Designing an antibody Fv against an XRE family transcriptional regulator

The target is an XRE family transcriptional regulator from Clostridia: MEVYKVIGCEMKNKGVTQTWVVNEANALDKSLNLTNNKLSAILSGKRKIAGEEFIALCRVLGLETHNFISKEKNASKAS

The starting antibody Fv, with VH and VL each numbered sequentially: VH: EVQLVESGGGLVQPGGSLRLSCAASGYTFTNSLIHWVRQAPGKGLEWIGGIDFNDLQTIFSPKFKGRFTISADTSKNTAYLQMNSLRAEDTAVYYCARQYGTPGLDYWGQGTLVTVSS VL: DIQMTQSPSSLSASVGDRVTITCRASSSDPYDEVHWYQQKPGKAPKLLIYSTDDLESGVPSRFSGSRSGTDFTLTISSLQPEDFATYYCQQRRGPLTFGQGTKVEIK

This is the structural model for those sequences.
Amino acid sequence: MEVYKVIGCEMKNKGVTQTWVVNEANALDKSLNLTNNKLSAILSGKRKIAGEEFIALCRVLGLETHNFISKEKNASKAS
Amino acid sequence: EVQLVESGGGLVQPGGSLRLSCAASGYTFTNSLIHWVRQAPGKGLEWIGGIDFNDLQTIFSPKFKGRFTISADTSKNTAYLQMNSLRAEDTAVYYCARQYGTPGLDYWGQGTLVTVSS
Amino acid sequence: DIQMTQSPSSLSASVGDRVTITCRASSSDPYDEVHWYQQKPGKAPKLLIYSTDDLESGVPSRFSGSRSGTDFTLTISSLQPEDFATYYCQQRRGPLTFGQGTKVEIK
Repeated sequence: MEVYKVIGCEMKNKGVTQTWVVNEANALDKSLNLTNNKLSAILSGKRKIAGEEFIALCRVLGLETHNFISKEKNASKAS
Repeated sequence: EVQLVESGGGLVQPGGSLRLSCAASGYTFTNSLIHWVRQAPGKGLEWIGGIDFNDLQTIFSPKFKGRFTISADTSKNTAYLQMNSLRAEDTAVYYCARQYGTPGLDYWGQGTLVTVSS
Repeated sequence: DIQMTQSPSSLSASVGDRVTITCRASSSDPYDEVHWYQQKPGKAPKLLIYSTDDLESGVPSRFSGSRSGTDFTLTISSLQPEDFATYYCQQRRGPLTFGQGTKVEIK
């Protein structure tokens, strides 16, 4: 499952709203400057998630980075 | 200036229903939440839930989901708390409070009293 | 369901005293945060500190927050007469549960 879909699914599972997530993420990383527009674009797959955004969203939502790595390990191993 | 004004409180019999309003002004609403928090006489604060003005999605305490609903009218910058099947333990001052830009509830209304008695 | 356990439930102190209030979370999640609020009699609560240690705009610097393990602490470094109030913590992860409050009385 694509990274942005896992994030979107967890927001639904936790019953949290997009603005709530944006506020929490920006509090964890004051330089992040996440916006509702940026997050909407991420969640629809129109904008690639940056590393700092991914880390912040995982911390806000309680996701472990390894939950995504099983898809990515095969790709990075090929280089 | 930021203002939040609750209204709609009053006396209601057990089993009754009541709708509270929270009229907001003085800031940009589309990237904010309004939360509802209550305080029974002599007791602490209890979070009920909130609504995101960006997309009108809600977050709720499991305790209140089903009996209470939260909605908004963006044309009036107003959030609503619909309370059904009211009980004596629902007697409280009901506050609305804003979440804007940062976590936490940075601005609160004055509250409206709901009394449920037989 | 699970409450933030706040201690003490009340305290009495003199102007100039250092006051600490503790809120214990039931979860050991290292990324948990709490918010701190002040409520004076007959008034709505006022946000003091969000995300454990971030001071809200306009709040005096004598207020500070910290965390050690599952214990979150609000500190008033030099109590002032206007600090007579009840203080609440709030857990940021759902449910957004408040502690039961700490009443601070000035001698």

Every structure and binding outcome here comes from computation rather than from experiment.

1. Problem: Is threonine in place of VH Asn54, in CDR-H2, likely to hurt the interaction? Solution: Yes, it is predicted to hurt. Like asparagine, threonine rests against target Asn36, and it adds a hydrogen bond to target Thr19. VH Leu33 also gains contact with target Thr17, and VH Ile59 with target Gly15. These gains do not explain the decline, and the starting design remains the baseline.

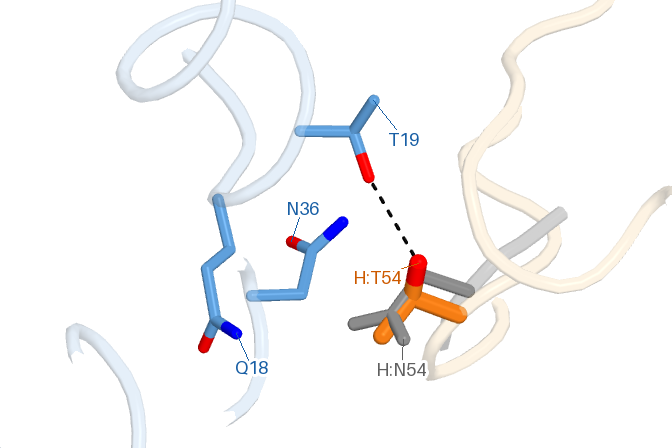
Threonine in place of VH Asn54 near target Gln18, Thr19 and Asn36, with the old side chain gray, the new one orange and target residues blue. In every panel, a dashed line is a polar contact in that particular model; only those that persist from model to model count as bonds in the text.

2. Problem: Does the variant with serine in place of VH Thr102, in CDR-H3, outperform the baseline? Solution: No, it is predicted to underperform. The swap keeps the hydroxyl and removes a methyl group. Either side chain only grazes target Asn23, so the contacts offer no clear reason for the loss. Threonine stays.

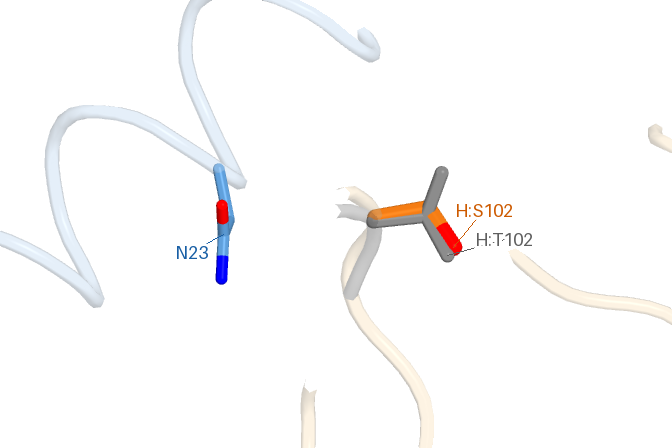
Serine in place of VH Thr102, beside target Asn23.

3. Problem: What does threonine in place of VH Leu33, in CDR-H1, do to binding? Solution: Predicted binding becomes much weaker. Leucine lies against target Thr19 and Trp20, whereas the variant cannot be placed reliably on the target. Threonine is shorter and more polar, so it probably makes a poor substitute beside the broad tryptophan ring. Leucine stays.

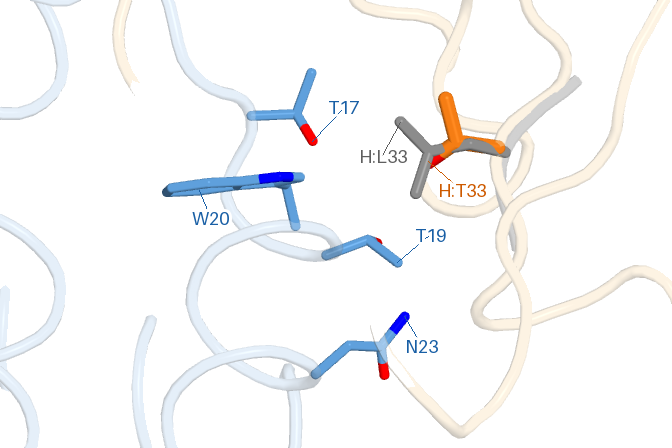
Threonine in place of VH Leu33, with target Thr17, Thr19, Trp20 and Asn23.

4. Problem: With glutamate in place of VH Gln99 and serine in place of VH Thr102, both in CDR-H3, does binding match, exceed or fall short of the baseline? Solution: It is computed to fall short. Glutamine only brushes target Trp20 and Asn23. Glutamate forms a hydrogen bond to Asn23 but also sits near the like charge of target Glu24, while position 102 still skims Asn23. Repulsion may contribute, but serine already hurts alone, so glutamate cannot be singled out. The pair is dropped.

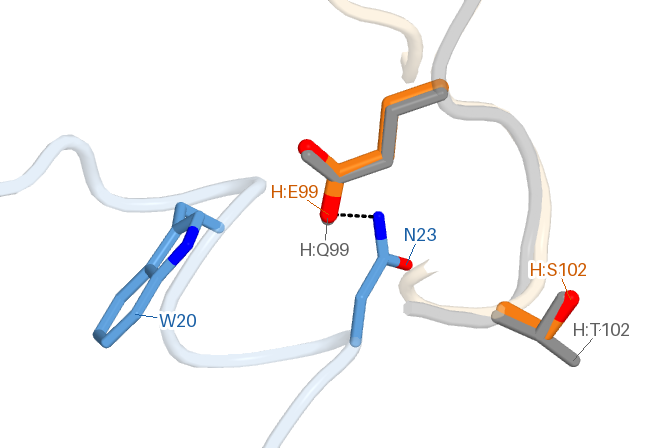
Glutamate in place of VH Gln99 and serine in place of VH Thr102, with target Trp20 and Asn23.

5. Problem: Are threonine in place of VH Ser32, in CDR-H1, and phenylalanine in place of VL Tyr31, in CDR-L1, likely to hurt the interaction? Solution: Yes, the predicted damage is large. In the baseline, the serine lightly touches target Thr19 and the tyrosine leans on target Arg59. The variant has no dependable bound arrangement. The extra methyl in VH, the missing hydroxyl in VL or both could be responsible, and neither swap is kept.

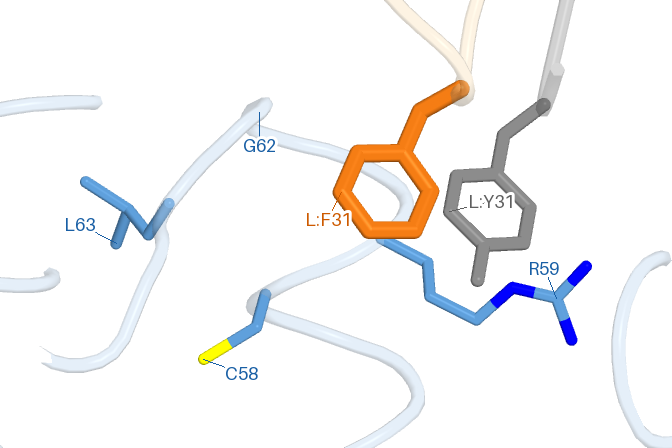
Phenylalanine in place of VL Tyr31, with target Cys58, Arg59, Gly62 and Leu63.

6. Problem: Does the variant with proline in place of VL Gly94, in CDR-L3, outperform the baseline? Solution: Yes, it is predicted to bind better. Glycine makes no consistent contact, while proline settles against target Val16 and Trp20. VH Ile59 now reaches that tryptophan too. Proline's nonpolar ring plausibly helps cover this hydrophobic patch, and its restricted backbone may steady the loop. This variant becomes the baseline.

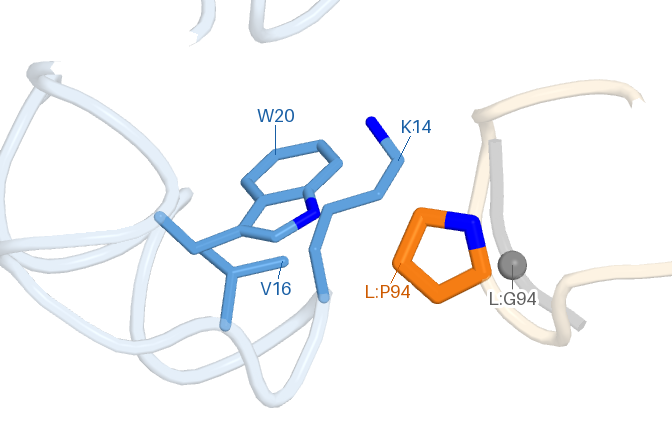
Proline in place of VL Gly94, with target Lys14, Val16 and Trp20.

7. Problem: What consequence does phenylalanine in place of VH Pro103, in CDR-H3, have for binding? Solution: Modelled binding becomes far weaker. Proline fits against the target helix at Asn23, Glu24 and Ala27, and with phenylalanine no trustworthy complex emerges. The aromatic ring may be too large here, or the loop may depend on proline for its shape. Proline stays.

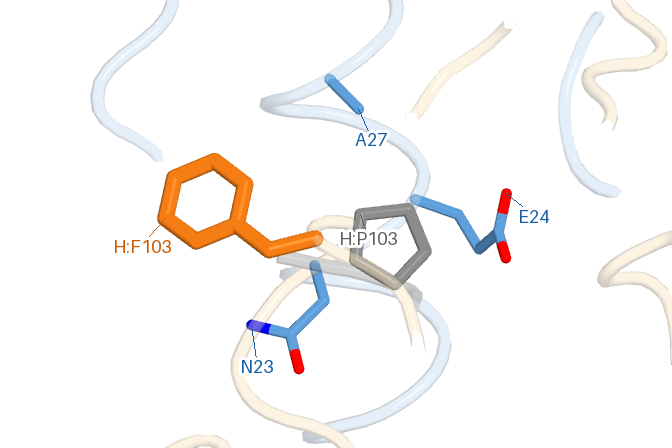
Phenylalanine in place of VH Pro103, laid onto the earlier design's pose, with target Asn23, Glu24 and Ala27.

8. Problem: With glycine in place of VH Ser32 and phenylalanine in place of VH Leu33, does binding match, exceed or fall short of the baseline? Solution: It is predicted to fall far short. The swaps replace a serine that grazes target Thr19 and a leucine seated on target Thr19 and Trp20, and they leave the antibody's placement uncertain. Glycine might loosen CDR-H1 and phenylalanine might crowd the site, but their effects cannot be separated. Both are dropped.

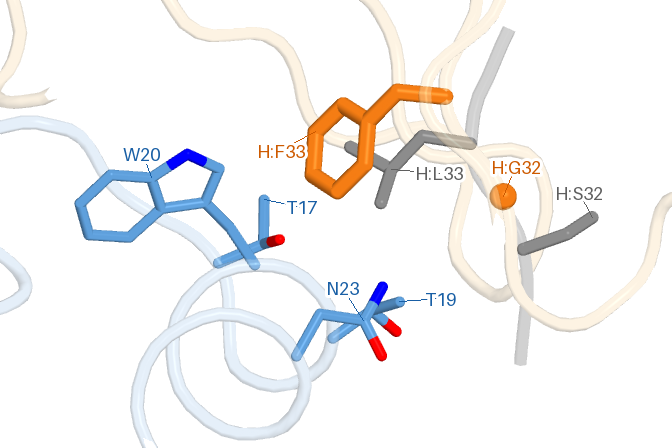
Glycine in place of VH Ser32 and phenylalanine in place of VH Leu33, with target Thr17, Thr19, Trp20 and Asn23.

9. Problem: Is leucine in place of VH Asp52, in CDR-H2, likely to hurt the interaction? Solution: Yes, it is expected to hurt badly. Aspartate nestles against target Thr17 and Thr19, hydrogen bonding to both and to the Thr19 backbone. Leucine's side chain cannot accept hydrogen bonds, which probably explains why the variant finds no convincing position on the target. Aspartate stays.

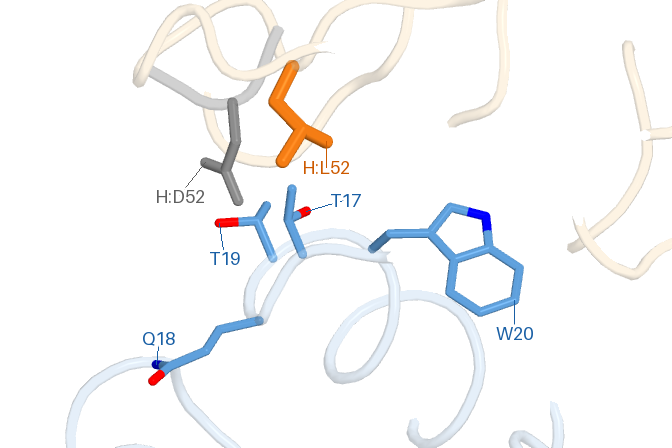
Leucine in place of VH Asp52, with target Thr17, Gln18, Thr19 and Trp20.

10. Problem: Does the variant with serine in place of VH Leu33 outperform the baseline? Solution: No, its predicted binding is far worse. As with threonine, the complex cannot be modelled reliably. Both small polar replacements fail on their own, suggesting that target Thr19 and Trp20 need leucine's nonpolar bulk and reach. The baseline stands.

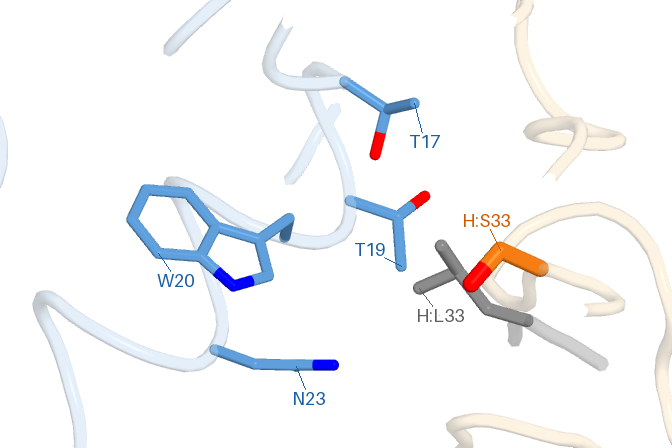
Serine in place of VH Leu33, with target Thr17, Thr19, Trp20 and Asn23.

11. Problem: What does arginine in place of VH Pro103 do to binding? Solution: Computed binding becomes much weaker. Proline sits against target Asn23, Glu24 and Ala27. Arginine could in principle pair with that glutamate, yet the variant has no well-defined binding mode. Together with the phenylalanine result, this suggests that compactness or backbone shape matters more here than charge. Proline again stays.

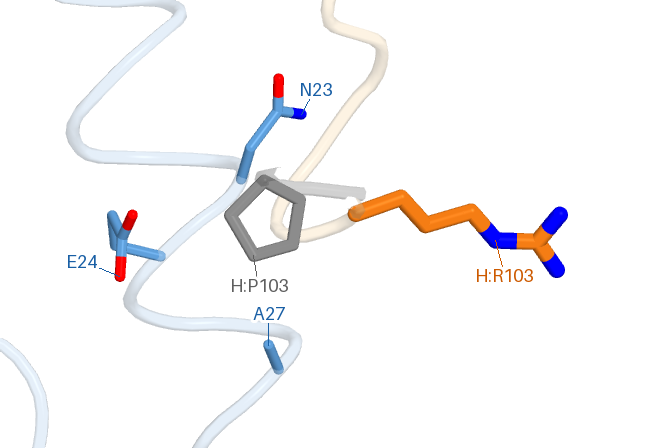
Arginine in place of VH Pro103, laid onto the earlier design's pose, with target Asn23, Glu24 and Ala27.

12. Problem: With only glutamate in place of VH Gln99, does binding match, exceed or fall short of the baseline? Solution: It is predicted to exceed it. Faint contact with target Trp20 and Asn23 gives way to a hydrogen bond to Asn23, whose amide is probably well served by a carboxylate acceptor. Unlike variant 4, this one shows no close approach to target Glu24. It also keeps VH Thr102 and carries VL Pro94, and either might account for the different outcome. VH Glu99 joins the baseline.

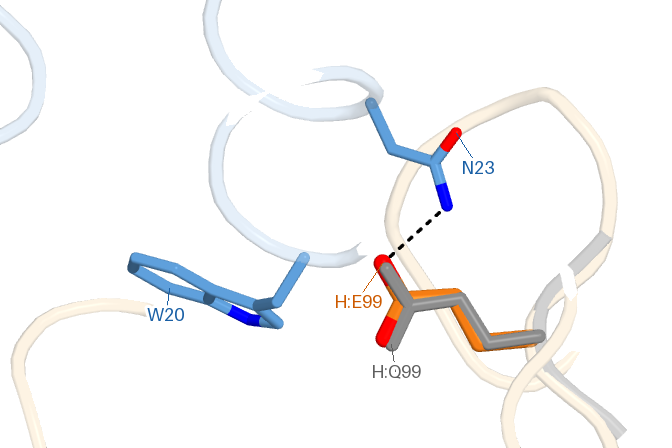
Glutamate in place of VH Gln99, with target Trp20 and Asn23.

13. Problem: Is leucine in place of VH Gly101, in CDR-H3, likely to hurt the interaction? Solution: Yes, the prediction is that it hurts. Leucine, like glycine, makes only glancing contact with target Asn23, so the added bulk gains nothing visible. The contacts leave the decline unexplained, and the baseline is unchanged.

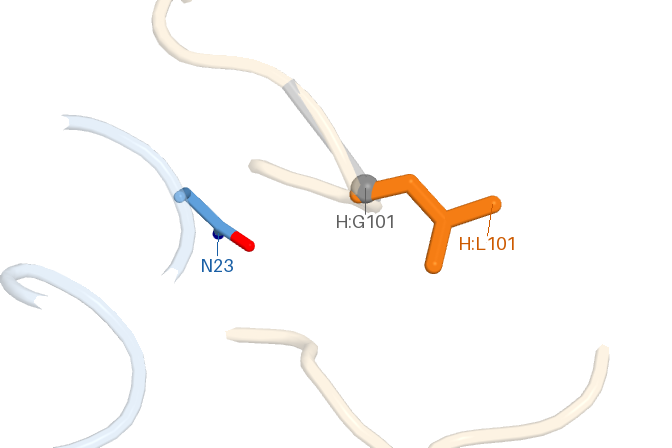
Leucine in place of VH Gly101, beside target Asn23.

14. Problem: Does the variant with leucine in place of VH Gly101 and serine in place of VH Thr102 outperform the baseline? Solution: No, it is expected to underperform. Both positions remain at the fringe of target Asn23. Each swap is unfavorable alone, and combining them brings no rescue, so the pair is set aside.

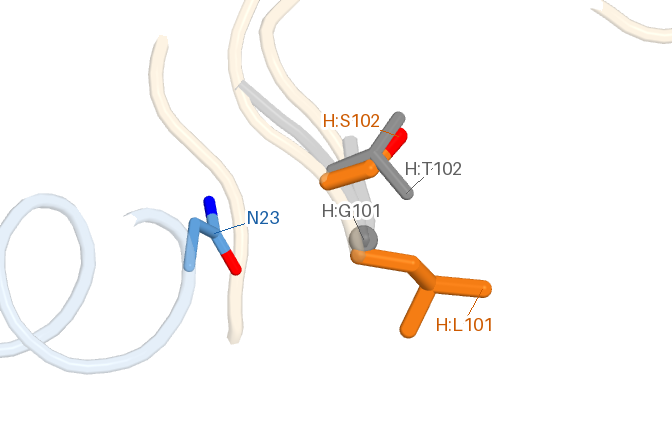
Leucine in place of VH Gly101 and serine in place of VH Thr102, beside target Asn23.

15. Problem: What consequence does valine in place of VH Ile59, in CDR-H2, have for binding? Solution: Predicted binding becomes weaker. Isoleucine touches target Val16 and Trp20, while the shorter valine keeps Val16 and trades Trp20 for target Thr17. VH Asn31 gains packing against target Asn36 and VH Leu33 against target Thr17, but VH Glu99 now lies near the like charge of target Glu24. The lost tryptophan contact and possible repulsion may outweigh the gains. Isoleucine stays.

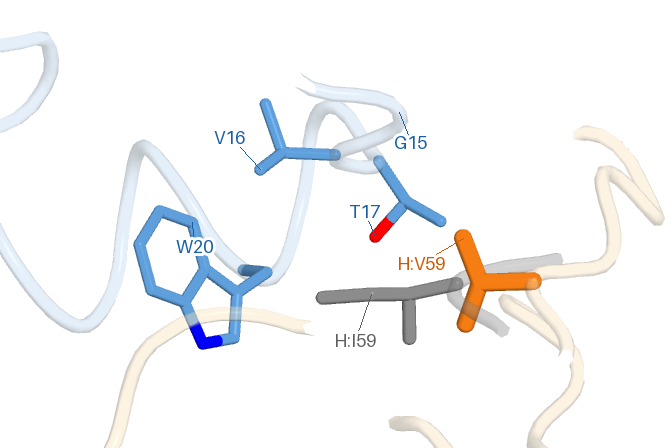
Valine in place of VH Ile59, with target Gly15, Val16, Thr17 and Trp20.

16. Problem: With leucine in place of VH Gly101 and leucine in place of VL Glu33, in CDR-L1, does binding match, exceed or fall short of the baseline? Solution: It is computed to exceed it. VL Glu33 touches target Leu28, while leucine there covers both target Ala27 and Leu28. VH Leu101 still only grazes target Asn23. Elsewhere, VL Tyr31 reaches target Leu28, and VH Asp52 gains a hydrogen bond to the backbone of target Gln18. VH Pro103 loses its packing against target Asn23, and VL Arg92 its hydrogen bond to the backbone of target Val60. Since VH Leu101 hurts alone, the gain probably comes from VL Leu33 suiting a nonpolar patch, though that swap is not tested by itself. Both are kept.

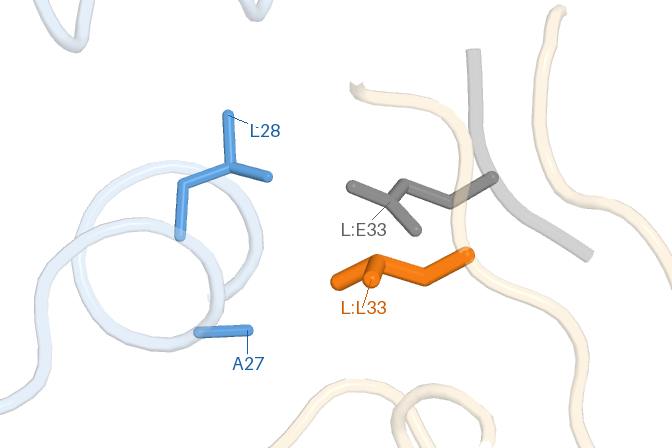
Leucine in place of VL Glu33, with target Ala27 and Leu28.

Variant 16 is the best design overall, carrying VH Glu99, VH Leu101, VL Leu33 and VL Pro94. It is predicted to bind far better than the start, and its interface is modelled with confidence.

Its sequence: VH: EVQLVESGGGLVQPGGSLRLSCAASGYTFTNSLIHWVRQAPGKGLEWIGGIDFNDLQTIFSPKFKGRFTISADTSKNTAYLQMNSLRAEDTAVYYCAREYLTPGLDYWGQGTLVTVSS VL: DIQMTQSPSSLSASVGDRVTITCRASSSDPYDLVHWYQQKPGKAPKLLIYSTDDLESGVPSRFSGSRSGTDFTLTISSLQPEDFATYYCQQRRPPLTFGQGTKVEIK

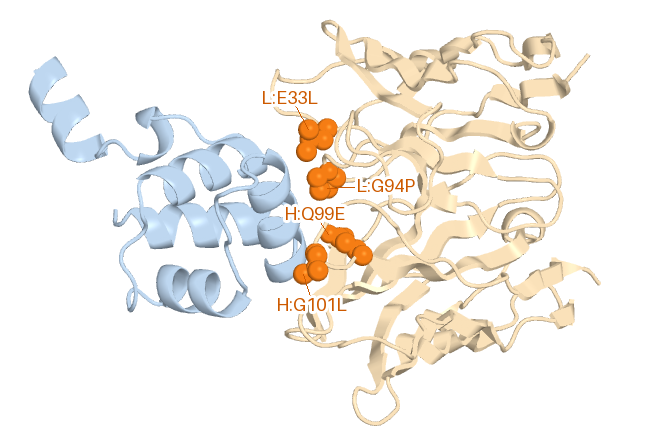
The whole final complex, with the target pale blue, the antibody pale orange and the side chains that differ from the start as orange spheres.

For this target, the predictions favor well-fitted nonpolar side chains around Trp20 and its neighbors: leucine at VH 33, isoleucine at VH 59 and proline at VL 94. Further along the target helix, they favor a compact proline at VH 103 against Glu24 and Ala27, and probably leucine at VL 33 against Ala27 and Leu28.

They also favor hydrogen bond acceptors, with VH Asp52 facing target Thr17 through Thr19 and VH Glu99 facing target Asn23. The modelled interface includes salt bridges from VL Asp54 to target Lys30 and from VL Arg92 to target Glu24, plus hydrogen bonds from VH Asn31 to target Asn36 and from VL Arg93 to the target backbone at Arg59 and Val60, though no swap tests these positions.

The predictions argue most strongly against small polar residues at VH 33, a hydrophobic replacement for VH Asp52, bulky residues at VH 103 and both paired swaps involving VH Ser32. They also disfavor trimming VH Ile59 or VH Thr102, putting threonine at VH 54, and adding leucine at VH 101 on its own.